How does an antibody grip a surface that offers so little grease? This site on a spore coat protein from Bacillota is mostly helix, with some loop, and it is rich in glutamine, asparagine and threonine. Such side chains are content in water, so a binder must repay burying them with well-placed hydrogen bonds and a close fit.

The target: MQFTQKEKMYLQDALGQERLCVTKYTNFANQVRDPEVSTLLRNIANREQQHVDTIVNLFQQAGLQVPQQ

The starting antibody Fv: VH: QVQLVQSGGGVVQPRRSLRLSCAASGFTFSSAGIHWVRQAPGKGLEWVAVIFLKSGQTYYADSVKGRFTVSRDNSKNTLYLQMNSLRAEDTSVYYCARQIFRLLGDGGGYYFIDTWGQGTLVTVSS VL: QPVLTQPPSASGSPGQRVTISCSGSSSNIGVKNVNWYQQLPGTAPKLLIYSDNDRPSGVPDRFSGSKSGTSASLAISGLQSEDEAVYYCAARPLSRPEAWVFGGGTKLTVL

Computed backbone of the complex, before any changes:
């Protein structure tokens, strides 16, 4: 698997955005009082984490260094 | 069939070095990582290090960083854990373990450790 | 003190159901998937449950996993004497996603 330079830039940007979403939804879940809403936000954070892992895996499959957080 | 066959353990004095081997077979390297996890006698599991097999990226637990190095020999399909400046607290059974990626139908995915080697005892004593 | 907290022991009689808890935090179990490992005496750990509640091929359906909030649970129904082992939960921490954190282990005794 190989990526163009432009494709690498898009994946790096997407990875950064997904990582921010994981952090934000986790923080929101910690602040919300309603336990049902908190659970929903944790589930959203977990889904964003799954997107992060897919993008990380694309870098690994390409033999590329995974950008640091 | 996936196999991780370990060797290289033994008894060693403090501040000495030892190299552990993990011979890997039965899988492709494209998404795999090899972890090293240790277990002190009568204790629980402690993560030590990882190498991602295609990228070559490595990461270490703080307790071993600067003393331990993971590496691979592609010609032998073998992973190594080089342990320098050994301490009594490094006494453990050392496992190598394979991490894989699973892609889900919706485009998300996750990593997990699916296969462990048999373990190699390292004893650090005077 | 382990980051993932498990009871140090559990017990049950043959045929009964037992649960083993794993308490974590928002920075591990709360956002990451949980795995469970079985370690029989004198052997390496074996994958029992991955991704919170999935079973690999060859693991009987009497083993099941669940997660709620920042805690996970392993349930074993129809206990058999060969289930005597130490059980570990594991998760990746958010701050070090390349690493794994393990619970302290739960020693299951079948009476």
């Amino acid at each position: 698997m190989q990526f163009t330079q432009k494709e690498k830039m898009y994946l790096q940007d997407a990875l950064g955005q997904e990582r921010l979403c994981v952090t934000k939804y986790t923080n929101f879940a910690n602040q919300v009082r309603d336990p049902e809403v908190s659970t929903l936000l944790r589930n959203i954070a977990n889904r964003e984490q799954q997107h992060v892992d897919t993008i990380v895996n694309l870098f690994q499959q390409a033999g590329l260094q995974v950008p640091q957080q | 069939q996936v196999q991780l066959v370990q060797s290289g353990g033994g008894v060693v004095q403090p501040r000495r070095s030892l190299r552990l081997s993990c011979a890997a077979s039965g899988f492709t390297f494209s998404s795999a990582g090899i972890h090293w996890v240790r277990q002190a006698p009568g204790k629980g599991l402690e993560w030590v290090a990882v190498i991602f097999l295609k990228s070559g990226q490595t990461y270490y637990a703080d307790s071993v960083k600067g003393r331990f190095t993971v590496s691979r020999d592609n010609s032998k399909n073998t992973l190594y854990l080089q342990m320098n400046s050994l301490r009594a607290e490094d006494t453990s059974v050392y496992y190598c373990a394979r991490q894989i990626f699973r892609l889900l139908g919706d485009g998300g995915g996750y990593y997990f450790i699916d296969t462990w080697g048999q373990g190699t005892l390292v004893t650090v004593s005077s | 003190q382990p980051v993932l907290t498990q009871p140090p022991s559990a017990s049950g009689s043959p045929g009964q159901r037992v649960t083993i808890s794993c308490s974590g935090s928002s920075s591990n179990i709360g956002v990451k998937n949980v795995n469970w490992y079985q370690q029989l005496p004198g052997t390496a750990p074996k994958l029992l449950i991955y991704s919170d509640n999935d079973r690999p091929s060859g693991v009987p359906d009497r083993f099941s996993g669940s997660k709620s909030g920042t805690s996970a649970s392993l349930a074993i129904s129809g206990l058999q004497s060969e289930d005597e082992a130490v059980y570990y939960c594991a998760a990746r921490p958010l701050s070090r996603p390349e690493a794994w954190v393990f619970g302290g282990g739960t020693k299951l005794t079948v009476l």

Residues are numbered sequentially along each chain, not by an antibody scheme. Every structure and binding effect here is computed, and none is measured. Each design is compared with the incumbent, the best so far.

## Design 1

Problem: How does binding shift, if at all, with heavy-chain Q57E/light-chain K32F?

Solution: It is predicted to shift sharply downward. Heavy-chain Gln57 in CDR-H2 lies against target Gln65 and Val66 and hydrogen-bonds to the Val66 backbone, while light-chain Lys32 in CDR-L1 rests on target Gln49. The variant has no reliable placement. Glutamate keeps glutamine's shape but trades a hydrogen-bond donor for a charge, which may suit that backbone poorly.

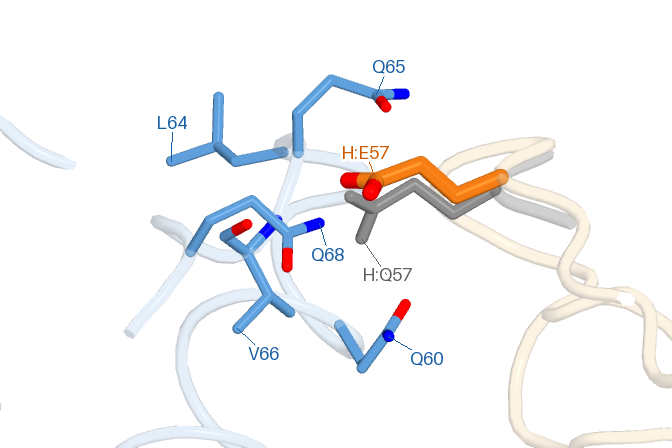
Heavy-chain Q57E overlaid on the earlier pose near target Gln65 and Val66, with the old side chain gray, the new one orange and target residues blue. Only one of the repeated predictions is pictured each time, with dashes for its possible hydrogen bonds; the text follows the consensus of the predictions, so the two can differ.

## Design 2

Problem: Is complex formation favored or disfavored by heavy-chain G109T/light-chain V31L?

Solution: Strongly disfavored, by prediction, with no dependable pose. In CDR-H3, heavy-chain Gly109 uses its backbone to bond with target Thr54 and the Gln50 backbone. Light-chain Val31 touches target Ala45 and makes a backbone hydrogen bond to Asn46. Both swaps plausibly add bulk where the backbone must come close.

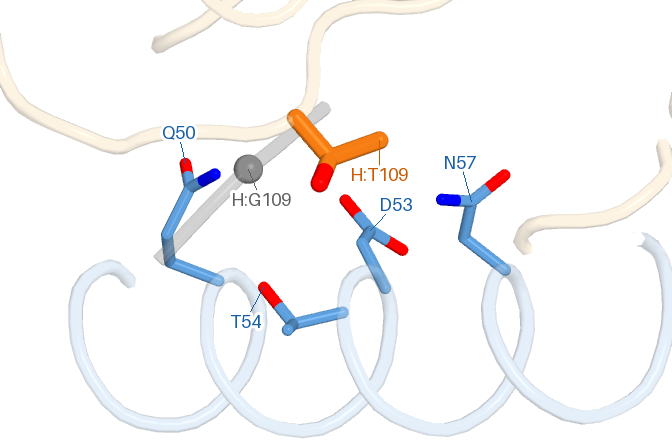
Heavy-chain G109T beside target Gln50, Asp53 and Thr54.

## Design 3

Problem: How would binding shift if the binder took on heavy-chain F52Q/light-chain V31Q?

Solution: It is expected to weaken greatly. Heavy-chain Phe52 in CDR-H2 leans on target Gln60, and light-chain Val31 on Ala45, but neither new glutamine keeps a lasting contact. Hydrogen bonds to target Asn57 and Asn30 also vanish. Even a polar target, it seems, can favor nonpolar partners.

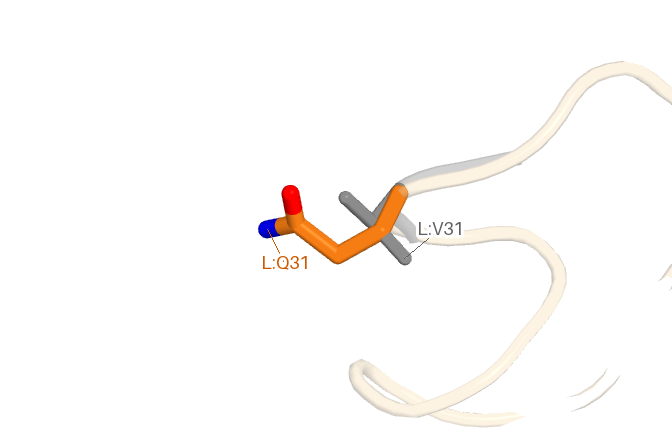
Light-chain V31Q, with the old binder overlaid on the new pose and no target residue near enough to draw.

## Design 4

Problem: Does heavy-chain G108Q/light-chain K32T tend to improve or spoil binding?

Solution: It spoils predicted binding badly, leaving the pose uncertain. Heavy-chain Gly108 only grazes target Gln50, His51 and Thr54, but it sits between two glycines that bond to that helix, so a side chain may distort the loop. At light-chain 32, threonine may be too short to reach target Gln49.

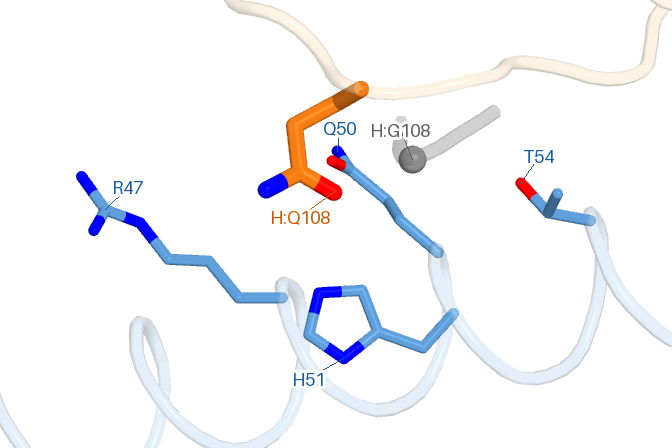
Heavy-chain G108Q overlaid on the earlier pose near target Gln50, His51 and Thr54.

## Design 5

Problem: What's the binding verdict on heavy-chain S30L/light-chain N33T?

Solution: Unfavorable: weaker predicted binding. Light-chain Asn33 hydrogen-bonds to target Asn46, and the shorter threonine does not. Heavy-chain Ser30 in CDR-H1 brushes target Gln60 and Gln61, whereas leucine holds no contact. Heavy-chain Ser31 also exchanges its bond to target Asn57 for one to Gln61. The lost pairing of asparagines is a plausible cost.

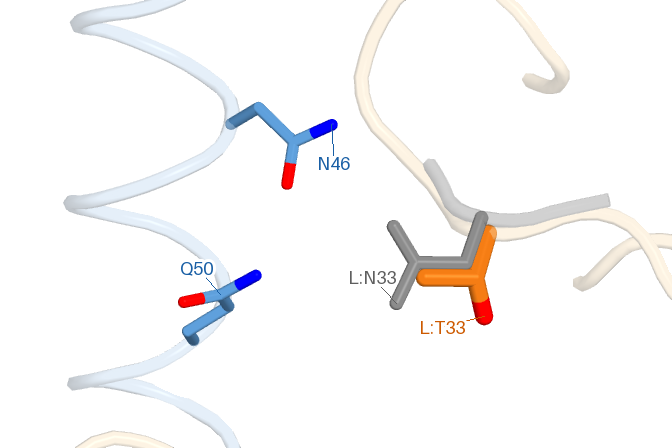
Light-chain N33T beside target Asn46 and Gln50.

## Design 6

Problem: Would the binder bind better or worse after heavy-chain Y111E/light-chain P97L?

Solution: Far worse, the prediction says, and no trustworthy pose emerges. Heavy-chain Tyr111 spreads across target Asp53, Val56 and Asn57 and bonds to the Asn57 backbone. Glutamate removes the ring and would bring negative charge near Asp53. That is the likelier culprit, since light-chain Pro97 in CDR-L3 has no stable contact here, though it may shape its loop.

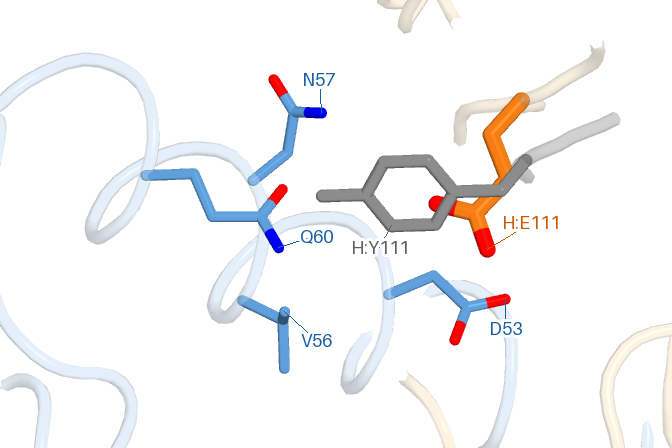
Heavy-chain Y111E beside target Asp53, Val56 and Asn57.

## Design 7

Problem: Which way, if any, does binding move with heavy-chain S30N/L104G?

Solution: Downward, as modelled. Heavy-chain Ser30 skims target Gln60 and Gln61, and heavy-chain Leu104 skims Gln50; neither replacement stays in touch. Heavy-chain Gln57 also slips off target Val66. These modest losses explain little, though an extra glycine might loosen CDR-H3.

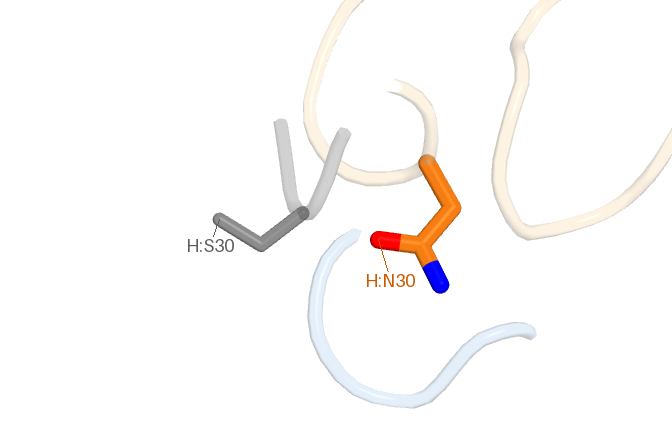
Heavy-chain S30N, with the old binder overlaid on the new pose and no target residue within drawing range.

## Design 8

Problem: Does heavy-chain Q57E/light-chain V31L favor or disfavor the complex?

Solution: It heavily disfavors the predicted complex, which has no settled arrangement. The swaps alter heavy-chain Gln57's hold on target Gln65 and Val66, and light-chain Val31's fit against Ala45. Each has now fared badly with two partners, which casts suspicion on both without isolating either.

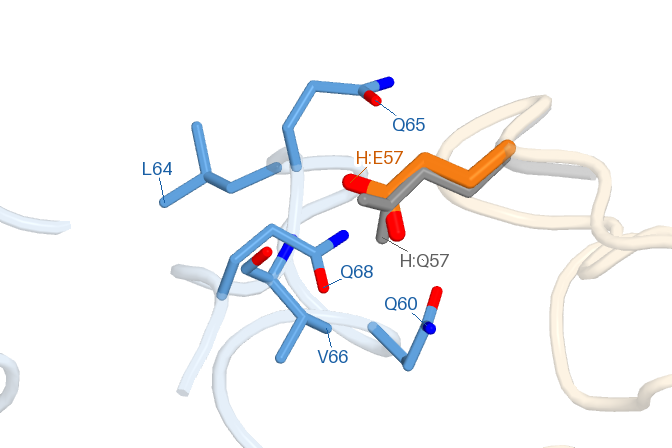
Heavy-chain Q57E overlaid on the earlier pose near target Leu64, Gln65 and Val66.

## Design 9

Problem: What would happen to binding if the binder took on heavy-chain F101V/light-chain P97S?

Solution: It would likely weaken a great deal, and the model cannot place the variant with confidence. Heavy-chain Phe101 in CDR-H3 covers target Asp53, Thr54 and Asn57. Valine is nonpolar too, but probably too small to span that turn of helix. Replacing light-chain Pro97, which lacks a firm contact, may also relax its loop.

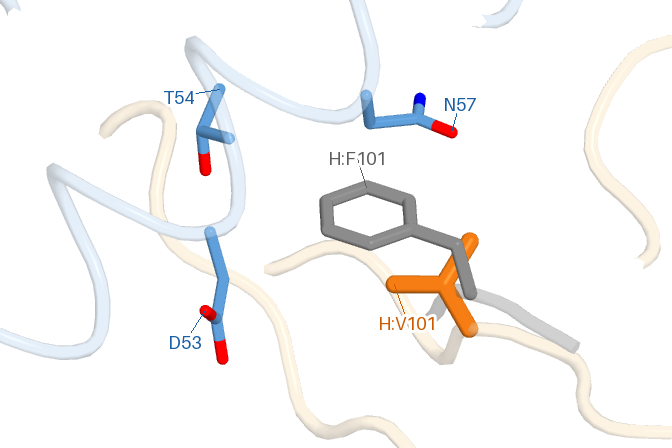
Heavy-chain F101V overlaid on the earlier pose near target Asp53, Thr54 and Asn57.

## Design 10

Problem: Is binding improved or spoiled by heavy-chain K54L/light-chain S26Q?

Solution: Severely spoiled, in the computation, with no credible pose. Heavy-chain Lys54 lies along target Gln61 and Gly63 and bonds to the Gln61 backbone at the helix's end, where a positive charge is generally welcome. Leucine's side chain offers neither charge nor donor. Light-chain Ser26 bonds to target Asn30, a spacing that glutamine may overshoot.

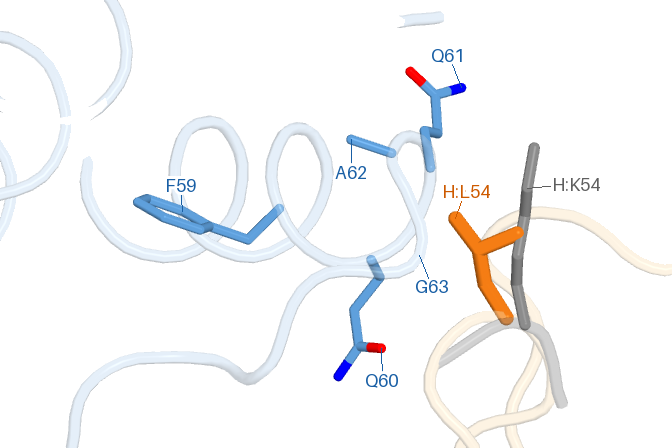
Heavy-chain K54L overlaid on the earlier pose near target Gln60, Gln61 and Gly63.

## Design 11

Problem: What's the verdict on light-chain V31H/K32R?

Solution: Very unfavorable: much weaker predicted binding. Light-chain Arg32 forms a salt bridge with target Asp53, where lysine rested on Gln49. But light-chain His31 only brushes the target, without valine's hold on Ala45 and Asn46. The heavy chain gains bonds to target His51 and Asn57, yet loses those from its Ser31, Lys54 and Gln57. A new salt bridge need not pay for a rearranged interface.

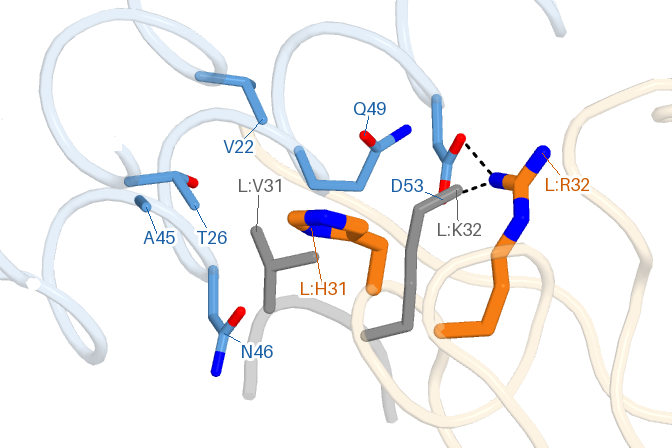
Light-chain V31H/K32R among target Ala45, Asn46, Gln49 and Asp53.

## Design 12

Problem: Better or worse binding after heavy-chain G108L/light-chain S26T?

Solution: Much worse, by prediction, and the pose is unresolved. Leucine puts bulk where heavy-chain Gly108 passes target Gln50, His51 and Thr54. Threonine keeps the hydroxyl of light-chain Ser26, the partner of target Asn30, but adds a methyl. Polar and nonpolar replacements of Gly108 have now both accompanied large losses, hinting at a need for small size or flexibility.

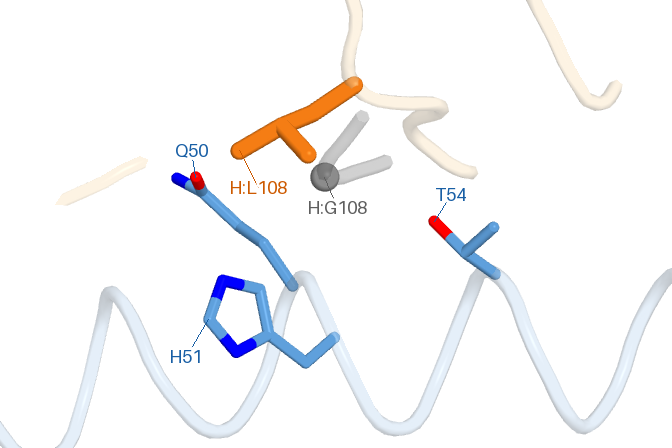
Heavy-chain G108L beside target Gln50, His51 and Thr54.

## Design 13

Problem: How, if at all, does heavy-chain G107N/Y110F shift binding?

Solution: Steeply downward, in the model. Heavy-chain Gly107 makes a backbone hydrogen bond to target Thr54, whereas asparagine merely grazes Arg47, Gln50 and His51. Heavy-chain 110 touches target Asp53 lightly with either ring. Heavy-chain Ser31 and Gln57 also lose contacts with target Asn57 and Val66. The glycine swap looks the more damaging.

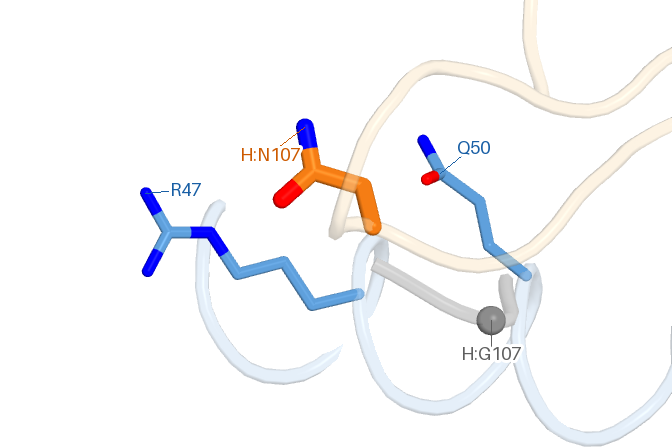
Heavy-chain G107N near target Arg47 and Gln50, with the old binder overlaid on the new pose.

## Design 14

Problem: Is complex formation favored or disfavored by light-chain G30I/K32F?

Solution: Favored, by prediction, and this becomes the incumbent. Light-chain Phe32 lies against both target Asn46 and Gln49, where lysine reached only Gln49; a flat ring can suit flat amide groups. Light-chain 30 just brushes target Arg42 before and after. The gain comes although light-chain Val31 loses its contacts and heavy-chain Ser31 its bond to target Asn57. K32F also appeared in Design 1, which deepens suspicion of heavy-chain Q57E.

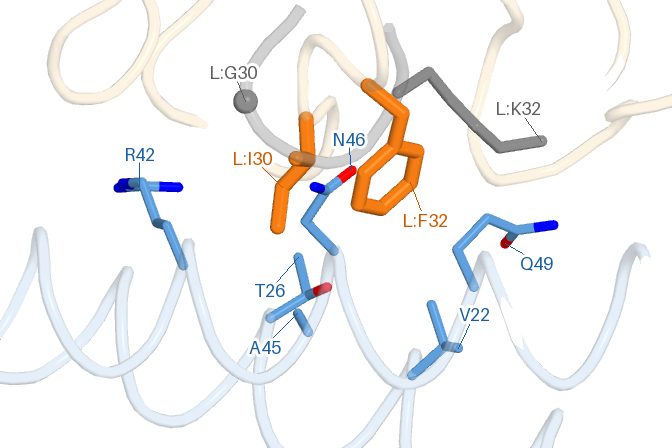
Light-chain G30I/K32F near target Arg42, Asn46 and Gln49.

## Design 15

Problem: How would binding shift if the incumbent took on heavy-chain L53P/Y110F?

Solution: It is expected to strengthen, and both swaps carry forward. Heavy-chain Pro53 nestles against target Gln60, where leucine had no lasting contact, and may stiffen CDR-H2. Heavy-chain Phe52 gains target Val66, and heavy-chain Tyr111 bonds to Gln60, while heavy-chain Ser55 gives up bonds to Gln60 and Gln65. Heavy-chain Phe110 still only skims target Asp53, so proline is the likelier contributor, though it is not tested alone.

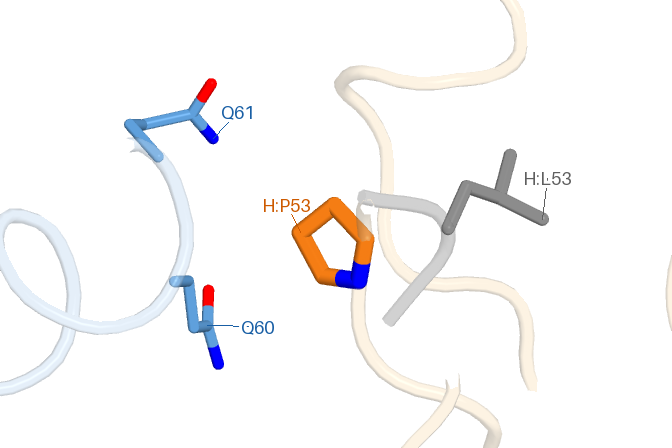
Heavy-chain L53P beside target Gln60 and Gln61.

## Design 16

Problem: Does heavy-chain G109H/F110G tend to improve or spoil binding?

Solution: It spoils predicted binding drastically, with no convincing placement. Histidine may crowd the backbone bonds from heavy-chain Gly109 to target Gln50 and Thr54, as threonine perhaps did earlier. Heavy-chain Phe110 has little contact with target Asp53, but its ring could support the loop. Moving the glycine one position along is apparently no substitute.

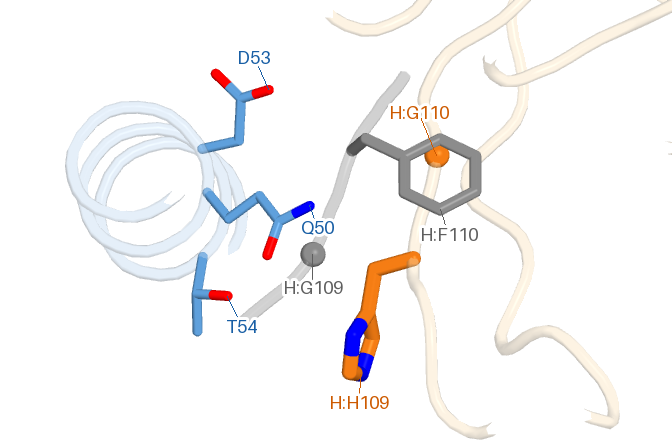
Heavy-chain G109H/F110G overlaid on the earlier pose near target Gln50, Asp53 and Thr54.

## Design 17

Problem: What's the binding verdict on heavy-chain I34M/light-chain I30G?

Solution: Favorable: stronger predicted binding, and a new incumbent. Light-chain Ile30 by now has no steady contact. The restored glycine grazes target Arg42, and neighboring light-chain Val31 regains its backbone bond to Asn46, perhaps because CDR-L1 bends more freely. Heavy-chain 34 in CDR-H1 holds no target contact as isoleucine or methionine, so contacts do not explain any share it has.

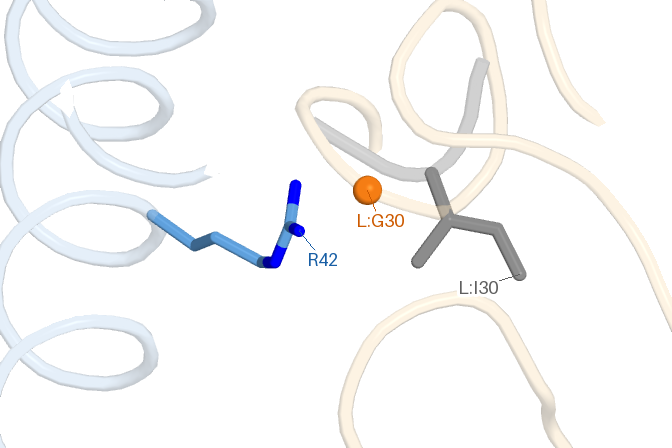
Light-chain I30G beside target Arg42.

## Design 18

Problem: Would the binder bind better or worse after heavy-chain D106F/light-chain R92Q?

Solution: Far worse, as computed, with no reliable pose. In the incumbent, heavy-chain Asp106 forms a salt bridge with target Arg47, and light-chain Arg92 forms one with Asp53. Neutral replacements can make neither bridge, a likely cause, although the two losses cannot be weighed separately.

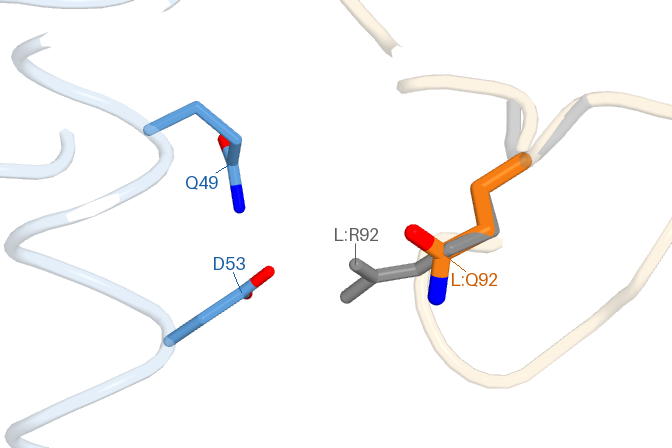
Light-chain R92Q overlaid on the earlier pose near target Gln49 and Asp53.

## The resulting binder

The best overall is Design 17, which carries heavy-chain I34M/L53P/Y110F and light-chain K32F. It is predicted to bind far better than the start, with a confidently modelled interface.

Its sequence: VH: QVQLVQSGGGVVQPRRSLRLSCAASGFTFSSAGMHWVRQAPGKGLEWVAVIFPKSGQTYYADSVKGRFTVSRDNSKNTLYLQMNSLRAEDTSVYYCARQIFRLLGDGGGFYFIDTWGQGTLVTVSS VL: QPVLTQPPSASGSPGQRVTISCSGSSSNIGVFNVNWYQQLPGTAPKLLIYSDNDRPSGVPDRFSGSKSGTSASLAISGLQSEDEAVYYCAARPLSRPEAWVFGGGTKLTVL

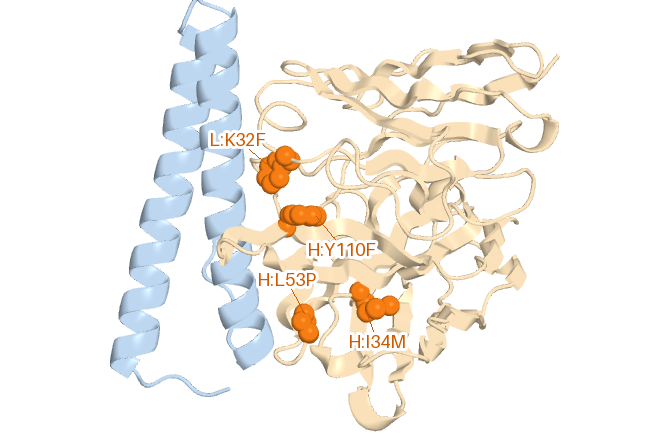
The final complex, with the target pale blue, the binder pale orange and side chains that differ from the start as orange spheres.

So what does this target want? Since the swaps come in pairs, each preference is an inference. Along the target helix from Gln50 to Asn57, the predictions favor a close-lying backbone, supplied by heavy-chain glycines 107 to 109, and broad rings, supplied by heavy-chain Phe101 and Tyr111. They favor opposite charges too: heavy-chain Asp106 for target Arg47, and light-chain Arg92 for Asp53.

Around target Gln60 and the following loop, they favor nonpolar rings at heavy-chain Phe52 and Pro53, with heavy-chain Lys54 and Gln57 bonding to the target backbone. Around target Ala45, Asn46 and Gln49, they favor light-chain Gly30, a compact Val31, an aromatic Phe32 and the amide of Asn33, while light-chain Ser26 meets target Asn30.

The predictions argue against adding side chains to the glycine run, replacing the contacting aromatics, putting glutamate at heavy-chain 57 or 111, enlarging light-chain Val31, or removing both salt bridges.